Student: What surface does this nanobody cover on its target, an ANR family transcriptional regulator from Enterobacterales?

The target is: MAFINNDSPLYFRAARDAIRLEQAGKYFEAATAWLQAHRLARTRNNQIWSERRSDFCMKQLKREMYKGTSNEQST

The starting nanobody is: QWQLVESGGGLVQAGGSLRLSCTASGFTFSDDYMGWYRQTAGNEREWVAFILDDGVTNYADSVKGRFTISRDNAKNTVYLQMNSLKPEDTAVYYCAAASGKDRYASWGQGTPVTVSS

Backbone model:
């Protein structure tokens, strides 16, 4: 469902970029795009949505960091 | 205020070395990760390296063995030592920081690196 016709095209561009980046597993880039969308959001629903997605991307980013080559350094 | 201040970029010949620095202010590294990305004209930013607050590191395949990321938490600074530079390393290099606790993710302004053949 589209979340509010009242938000600017800049919000929707940032959110679209964030979704693409998140789906590609580029979680740092996605988090920055969601925080950009959050700063642009005028409506509370889009503020909450973009905030929750940024939090998700941050959690995934940390999880992915421990899964890569650096696992050789962990027990 | 959150700030990331980058330095160390410039022009260098292939085979040479540069050391990039990024100093953070307005937050601490204790719960954060820090990293470096780079971007060439017409392309998306690509990840280069990152370091977590516990010292865990990882590198893009294209820079493994040539680049080393390190941090000095007392100075709130992360470093990228770039050795054996190639023309394909030419890009604008961005310091990146994120904190889930403080709910921020930010880029520095970028520092250009040019590697001539």
């Amino acid at each position: 469902m589209a979340f509010i016709n009242n938000d600017s095209p800049l919000y929707f561009r940032a959110a679209r970029d964030a979704i693409r980046l998140e789906q590609a597993g580029k979680y740092f880039e996605a988090a920055t795009a969601w925080l950009q969308a959050h700063r642009l959001a005028r409506t509370r629903n889009n503020q909450i949505w973009s905030e929750r997605r940024s939090d998700f991307c941050m959690k995934q980013l940390k999880r992915e960091m421990y899964k890569g080559t650096s696992n050789e350094q962990s027990t | 205020q959150w700030q990331l201040v980058e330095s160390g970029g410039g022009l260098v010949q292939a085979g040479g070395s540069l050391r990039l620095s990024c100093t953070a202010s307005g937050f601490t590294f204790s719960d954060d990760y820090m990293g470096w990305y780079r971007q060439t004209a017409g392309n998306e930013r690509e990840w280069v390296a990152f370091i977590l607050d516990d010292g865990v590191t990882n590198y893009a395949d294209s820079v493994k063995g040539r680049f080393t990321i390190s941090r000095d938490n007392a100075k709130n600074t992360v470093y990228l030592q770039m050795n054996s530079l190639k023309p394909e390393d030419t890009a604008v290099y961005y310091c990146a920081a994120a904190s889930g606790k403080d709910r921020y993710a930010s880029w520095g302004q970028g520092t250009p690196v040019t590697v001539s053949s």

Tutor: A mostly helical surface, with aromatic and aliphatic side chains among charged ones. Every structure and outcome here comes from computation, not measurement. Numbering runs sequentially along each chain, without an antibody scheme, and each trial is compared with the incumbent, the best design so far.

Student: What does A105→L do in the binder's CDR3?

Tutor: Predicted affinity falls. Neither the start nor this variant is placed reliably on the target, so contacts cannot explain why.

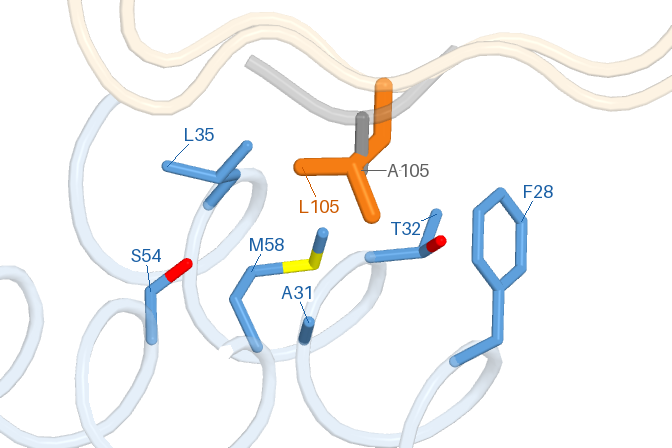
A105→L near target T32 and L35, with the old side chain gray, the new one orange and target residues blue. In every panel, a dashed line is a polar contact in that particular model; a bond that most other predictions lack is treated as absent in the text.

Student: And N58→K, in CDR2?

Tutor: The predicted effect is positive, and this becomes the incumbent. The binder now takes a defined position, with K58 hydrogen bonding to the backbone of target E64 and lying against target M65 and G68. Lysine's length probably supplies reach and nonpolar surface that asparagine lacks.

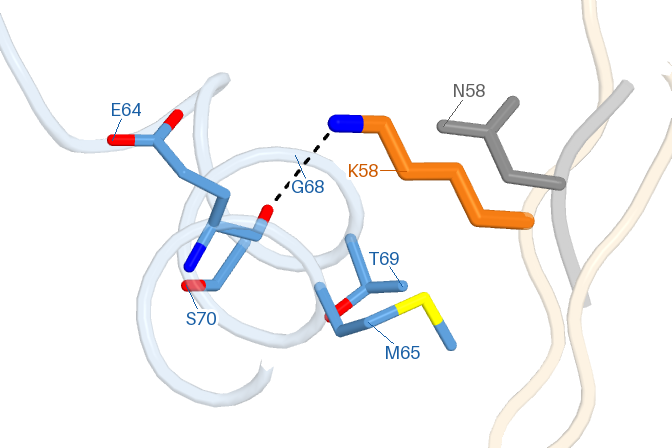
N58→K with target E64, M65 and G68.

Student: What about K58→A?

Tutor: Predicted affinity is lower. A methyl group cannot replace the hydrogen bond to target E64, and the binder's placement becomes uncertain again.

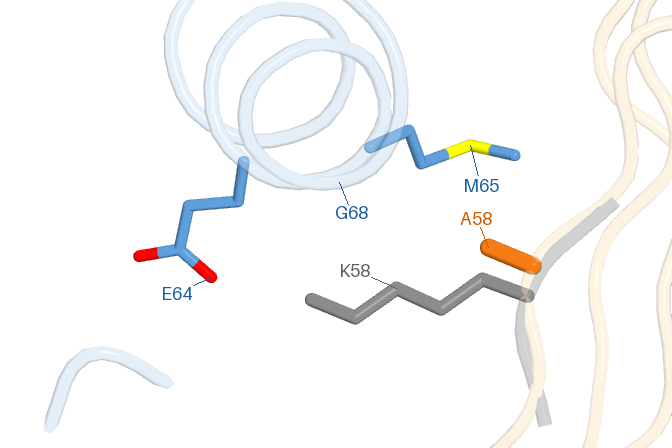
K58→A beside target E64, M65 and G68.

Student: How does R103→L fare in CDR3?

Tutor: Predicted affinity is about the same, so arginine stays. Leucine gives up salt bridges to target E51 and D55, but still touches E51 and adds target L35. The nonpolar contact may offset the lost charge pairing.

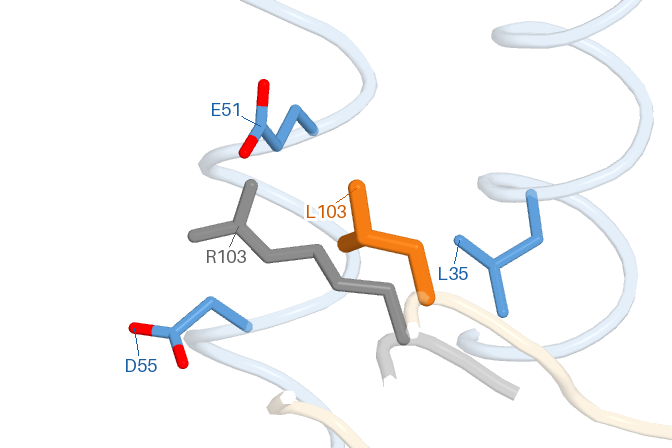
R103→L with target L35, E51 and D55.

Student: What about a trial spanning CDR2 and CDR3, I51→Y/T57→N/A98→L?

Tutor: Its predicted effect is negative. In the incumbent, I51 and T57 only graze target M65 and T69 respectively, while A98 rests on target F28. The variant has no dependable placement, and no single mutation can take the blame.

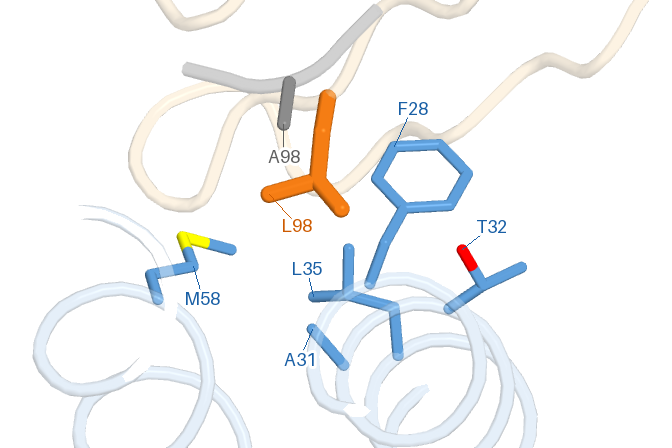
A98→L among target F28, A31, T32 and M58.

Student: And S106→M in CDR3?

Tutor: Predicted affinity falls. Serine only brushes target F28 and T32, and with methionine the complex is uncertain. A long side chain may not fit, though those light contacts say little.

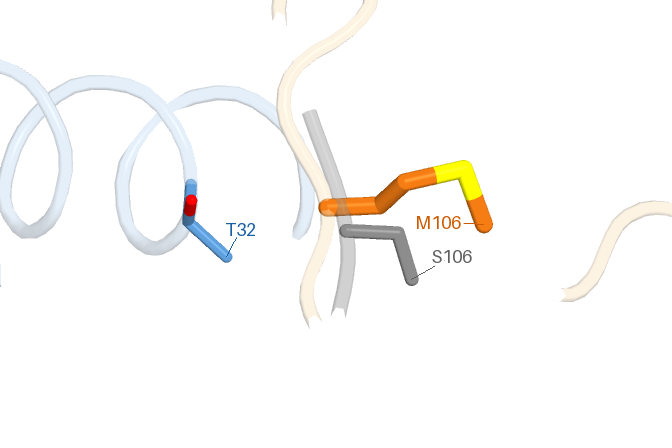
S106→M beside target T32.

Student: What happens with L52→F in CDR2?

Tutor: It lowers predicted affinity. Leucine nestles against target K62, M65 and Y66, whereas phenylalanine yields no trustworthy arrangement. Both are hydrophobic, so the ring's size or shape is the likely problem.

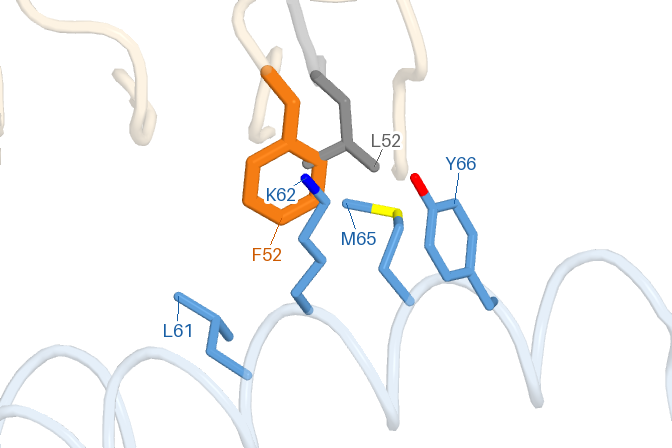
L52→F with target K62, M65 and Y66.

Student: And K58→L?

Tutor: The predicted effect is negative, and the binder loses its defined position. Leucine could offer target M65 a nonpolar surface, but its side chain cannot hydrogen bond to target E64. Alongside asparagine and alanine, it suggests that both reach and a polar tip matter.

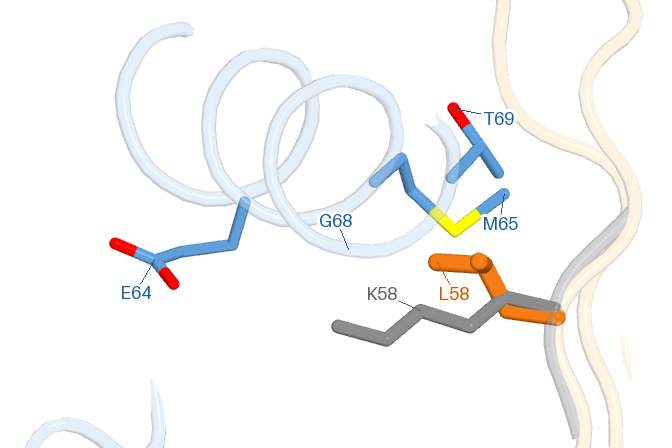
K58→L laid onto the earlier design's pose, with target E64, M65 and G68.

Student: What does A96→I do at the base of CDR3?

Tutor: Predicted affinity rises, and I96 joins K58 in the incumbent. Both alanine and isoleucine contact target F28, but the larger side chain may cover the ring better. The gain comes even though binder W107 loses contact with target E29.

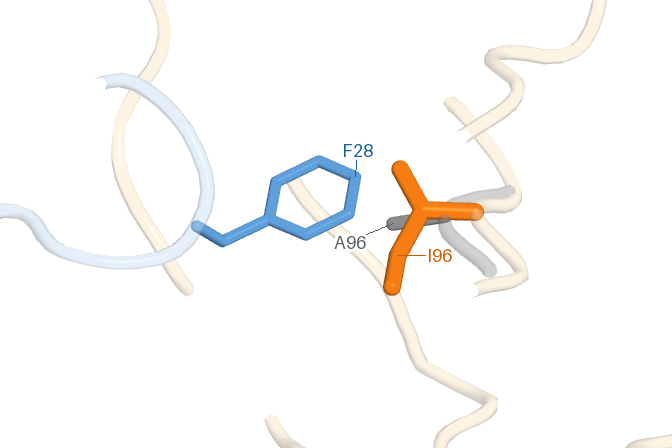
A96→I beside target F28.

Student: And A98→V, nearby?

Tutor: Predicted affinity falls sharply. Alanine sits against target F28 and M58, while the valine variant cannot be placed with confidence. With binder I96 already on the same ring, another branched side chain may crowd it.

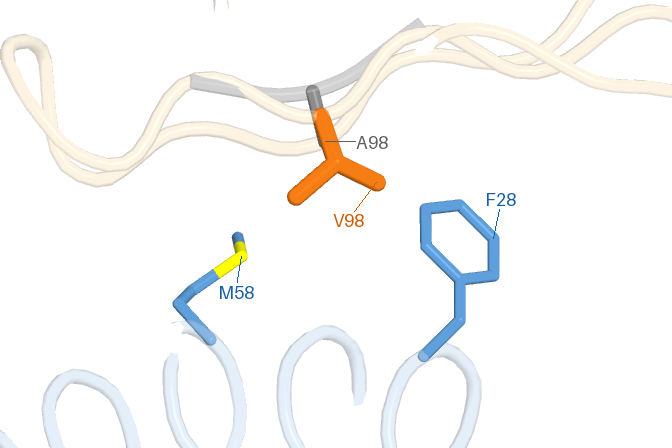
A98→V laid onto the earlier design's pose, with target F28 and M58.

Student: What does K58→A do now that the binder carries I96?

Tutor: Again, predicted affinity is lower. This time the binder stays in place and alanine still touches target M65, but the hydrogen bond to the target's E64 backbone is gone. That points more directly to a contribution from lysine's amino group.

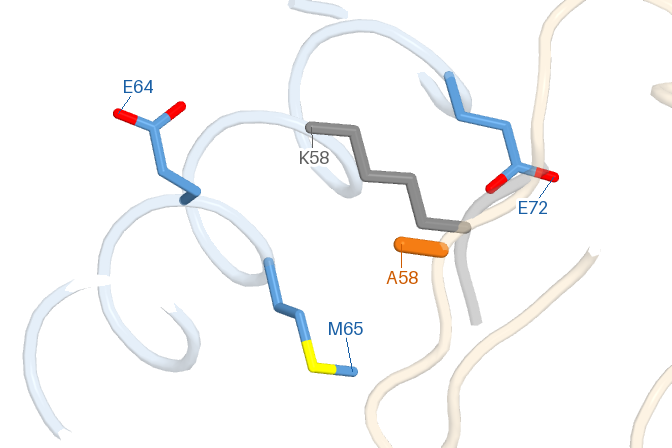
K58→A with target E64, M65 and E72.

Student: How about G100→W in CDR3?

Tutor: The predicted effect is negative. Glycine skims target D55 and M58, while tryptophan presses against target M58 and K59. Elsewhere, binder V56 loses target T69 and binder A105 loses target F28, so accommodating the ring may shift the whole binder.

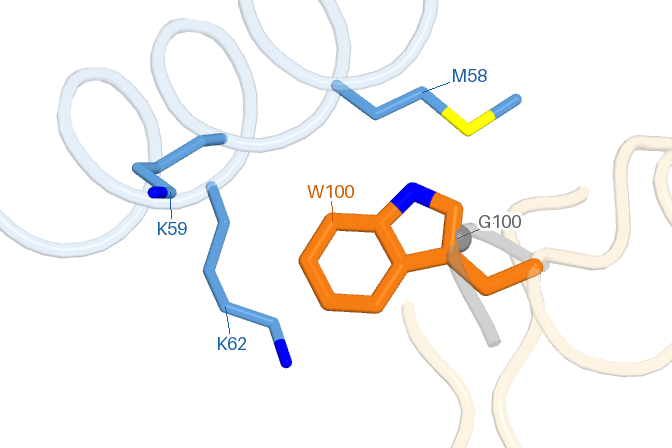
G100→W near target M58, K59 and K62.

Student: And V56→A in CDR2?

Tutor: Predicted affinity falls. Valine fits against target Y66 and T69, but alanine scarcely reaches target M65 and Y66. Valine's extra carbons seem to fill useful space.

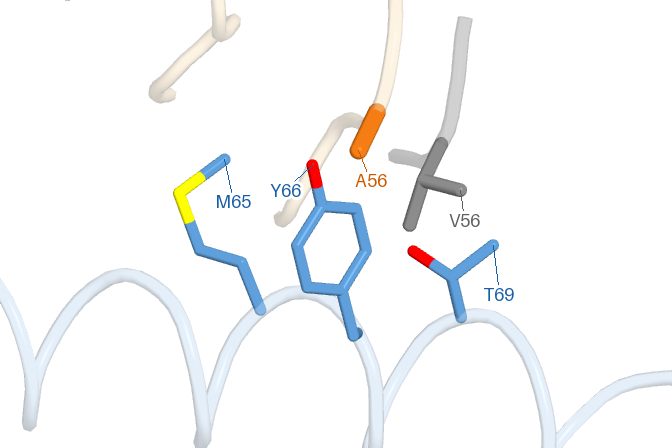
V56→A with target M65, Y66 and T69.

Student: What comes of D32→A/I96→A/A98→V, across CDR1 and CDR3?

Tutor: Predicted affinity is higher, and all three pass into the incumbent. V98 keeps alanine's contacts with target F28 and M58 and adds target A31 and T32, while A96 still meets F28. Binder D32 grazes target K62, but A32 has no consistent partner.

Elsewhere, binder Y33 gains target F28, binder L52 trades target Y66 for K62, and binder D53 forms a salt bridge with that lysine. Binder R103 loses its contact and salt bridge with target D55.

Since A98→V alone is strongly unfavorable, a plausible reading is that the space around target F28 takes a branched residue at binder position 96 or 98, but not both. D32→A is never isolated, however, and may contribute.

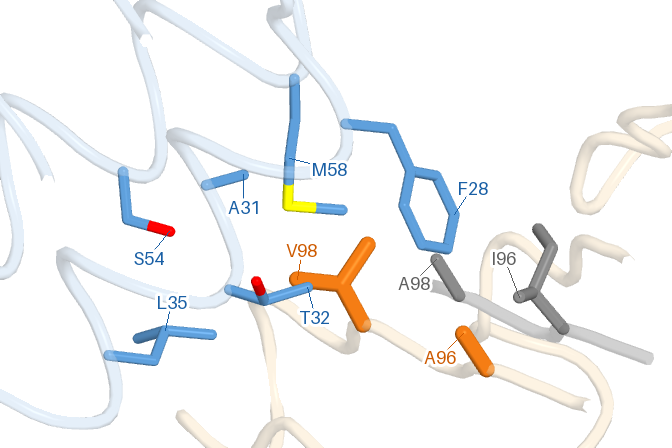
A98→V and I96→A with target F28, A31, T32 and M58.

Student: What about A105→K in CDR3?

Tutor: The predicted effect is strongly negative. Lysine retains alanine's contacts with target T32 and L35 and adds a hydrogen bond to target Q36, but brings its positive charge close to target R39. Repulsion may outweigh the new bond, and leucine's earlier result suggests that bulk is also unwelcome.

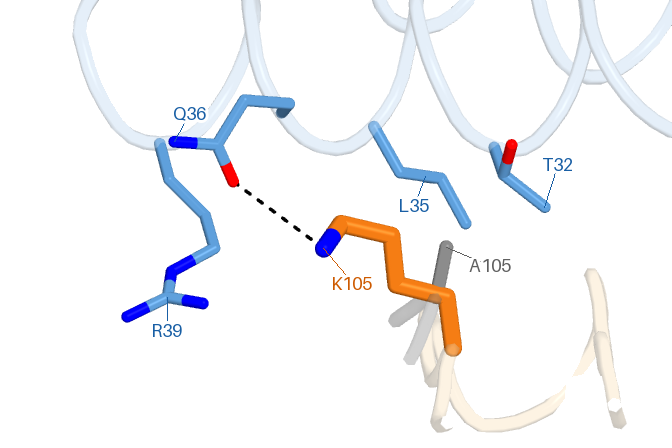
A105→K among target T32, L35, Q36 and R39.

Student: And G35→I/D53→E/A96→F, one mutation in each CDR?

Tutor: Predicted affinity is far lower, and no reliable complex emerges. In the incumbent, G35 lightly touches target F28, A96 lies against it, and D53 pairs with target K62. Crowding the ring or disturbing the salt bridge could be responsible, but this trial cannot separate them.

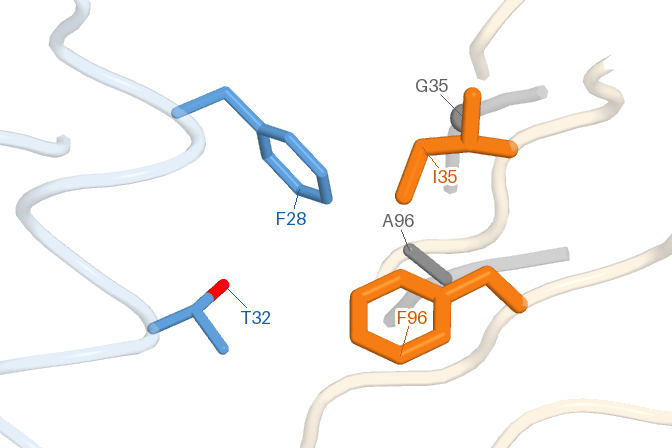
A96→F and G35→I with target F28 and T32.

Student: What does reversing a CDR3 charge with R103→D do?

Tutor: Predicted affinity holds roughly steady, and the incumbent stays. Arginine touches target H38 and forms a salt bridge with target E51, whereas aspartate loses both and sits against E51 despite their like charges. The contacts don't explain this tolerance, but leucine's similar result suggests the salt bridge adds little.

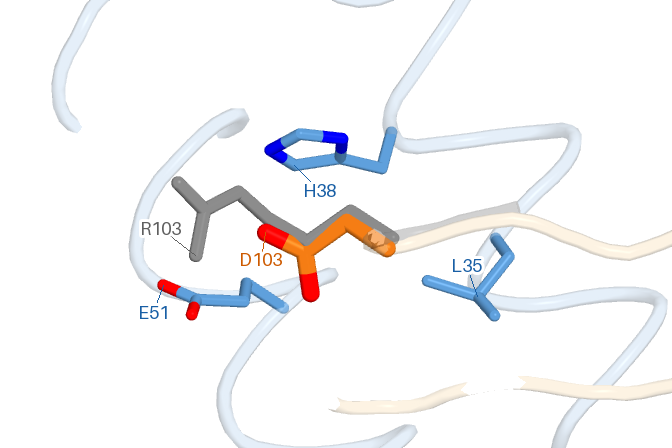
R103→D near target L35, H38 and E51.

Student: Which design is best overall?

Tutor: The one carrying D32→A/N58→K/A98→V, with position 96 back at alanine. Its predicted affinity is far higher than the start's, and its interface is modelled with moderate confidence.

Its sequence is: QWQLVESGGGLVQAGGSLRLSCTASGFTFSDAYMGWYRQTAGNEREWVAFILDDGVTKYADSVKGRFTISRDNAKNTVYLQMNSLKPEDTAVYYCAAVSGKDRYASWGQGTPVTVSS

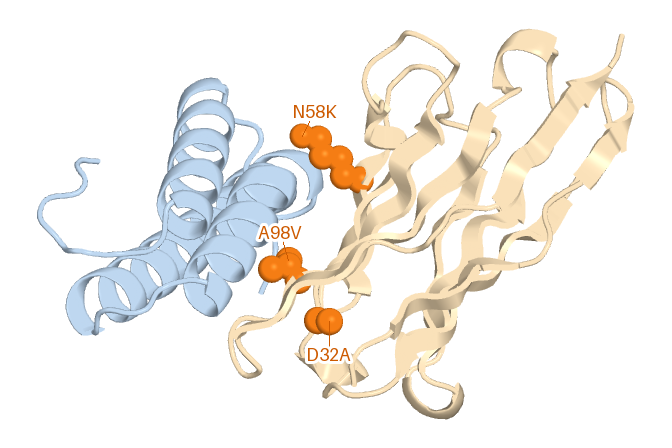
The whole final complex, with the target pale blue, the binder pale orange and side chains that differ from the start as orange spheres.

Student: So what does this target want from a binder?

Tutor: The predictions favor closely fitted hydrophobic cover for target F28, M58, L61 and M65. Binder Y33, Y37 and F50, none of them varied here, surround F28 together with a small A96 and a branched V98. Around target M65, the preference is for medium aliphatic residues at binder 52 and 56 and a long lysine at 58, although its hydrogen bond to target E64 is not evident in the final model. Polar contacts complete the interface: binder Y37 with target E29, binder D53 with target K62, and binder D54 with target Y66.

Binder position 103 is tolerant, while 100, 105 and 106 do best small among the residues tried. The predictions disfavor phenylalanine at 52, alanine at 56, branched residues at both 96 and 98, and a positive charge beside target R39.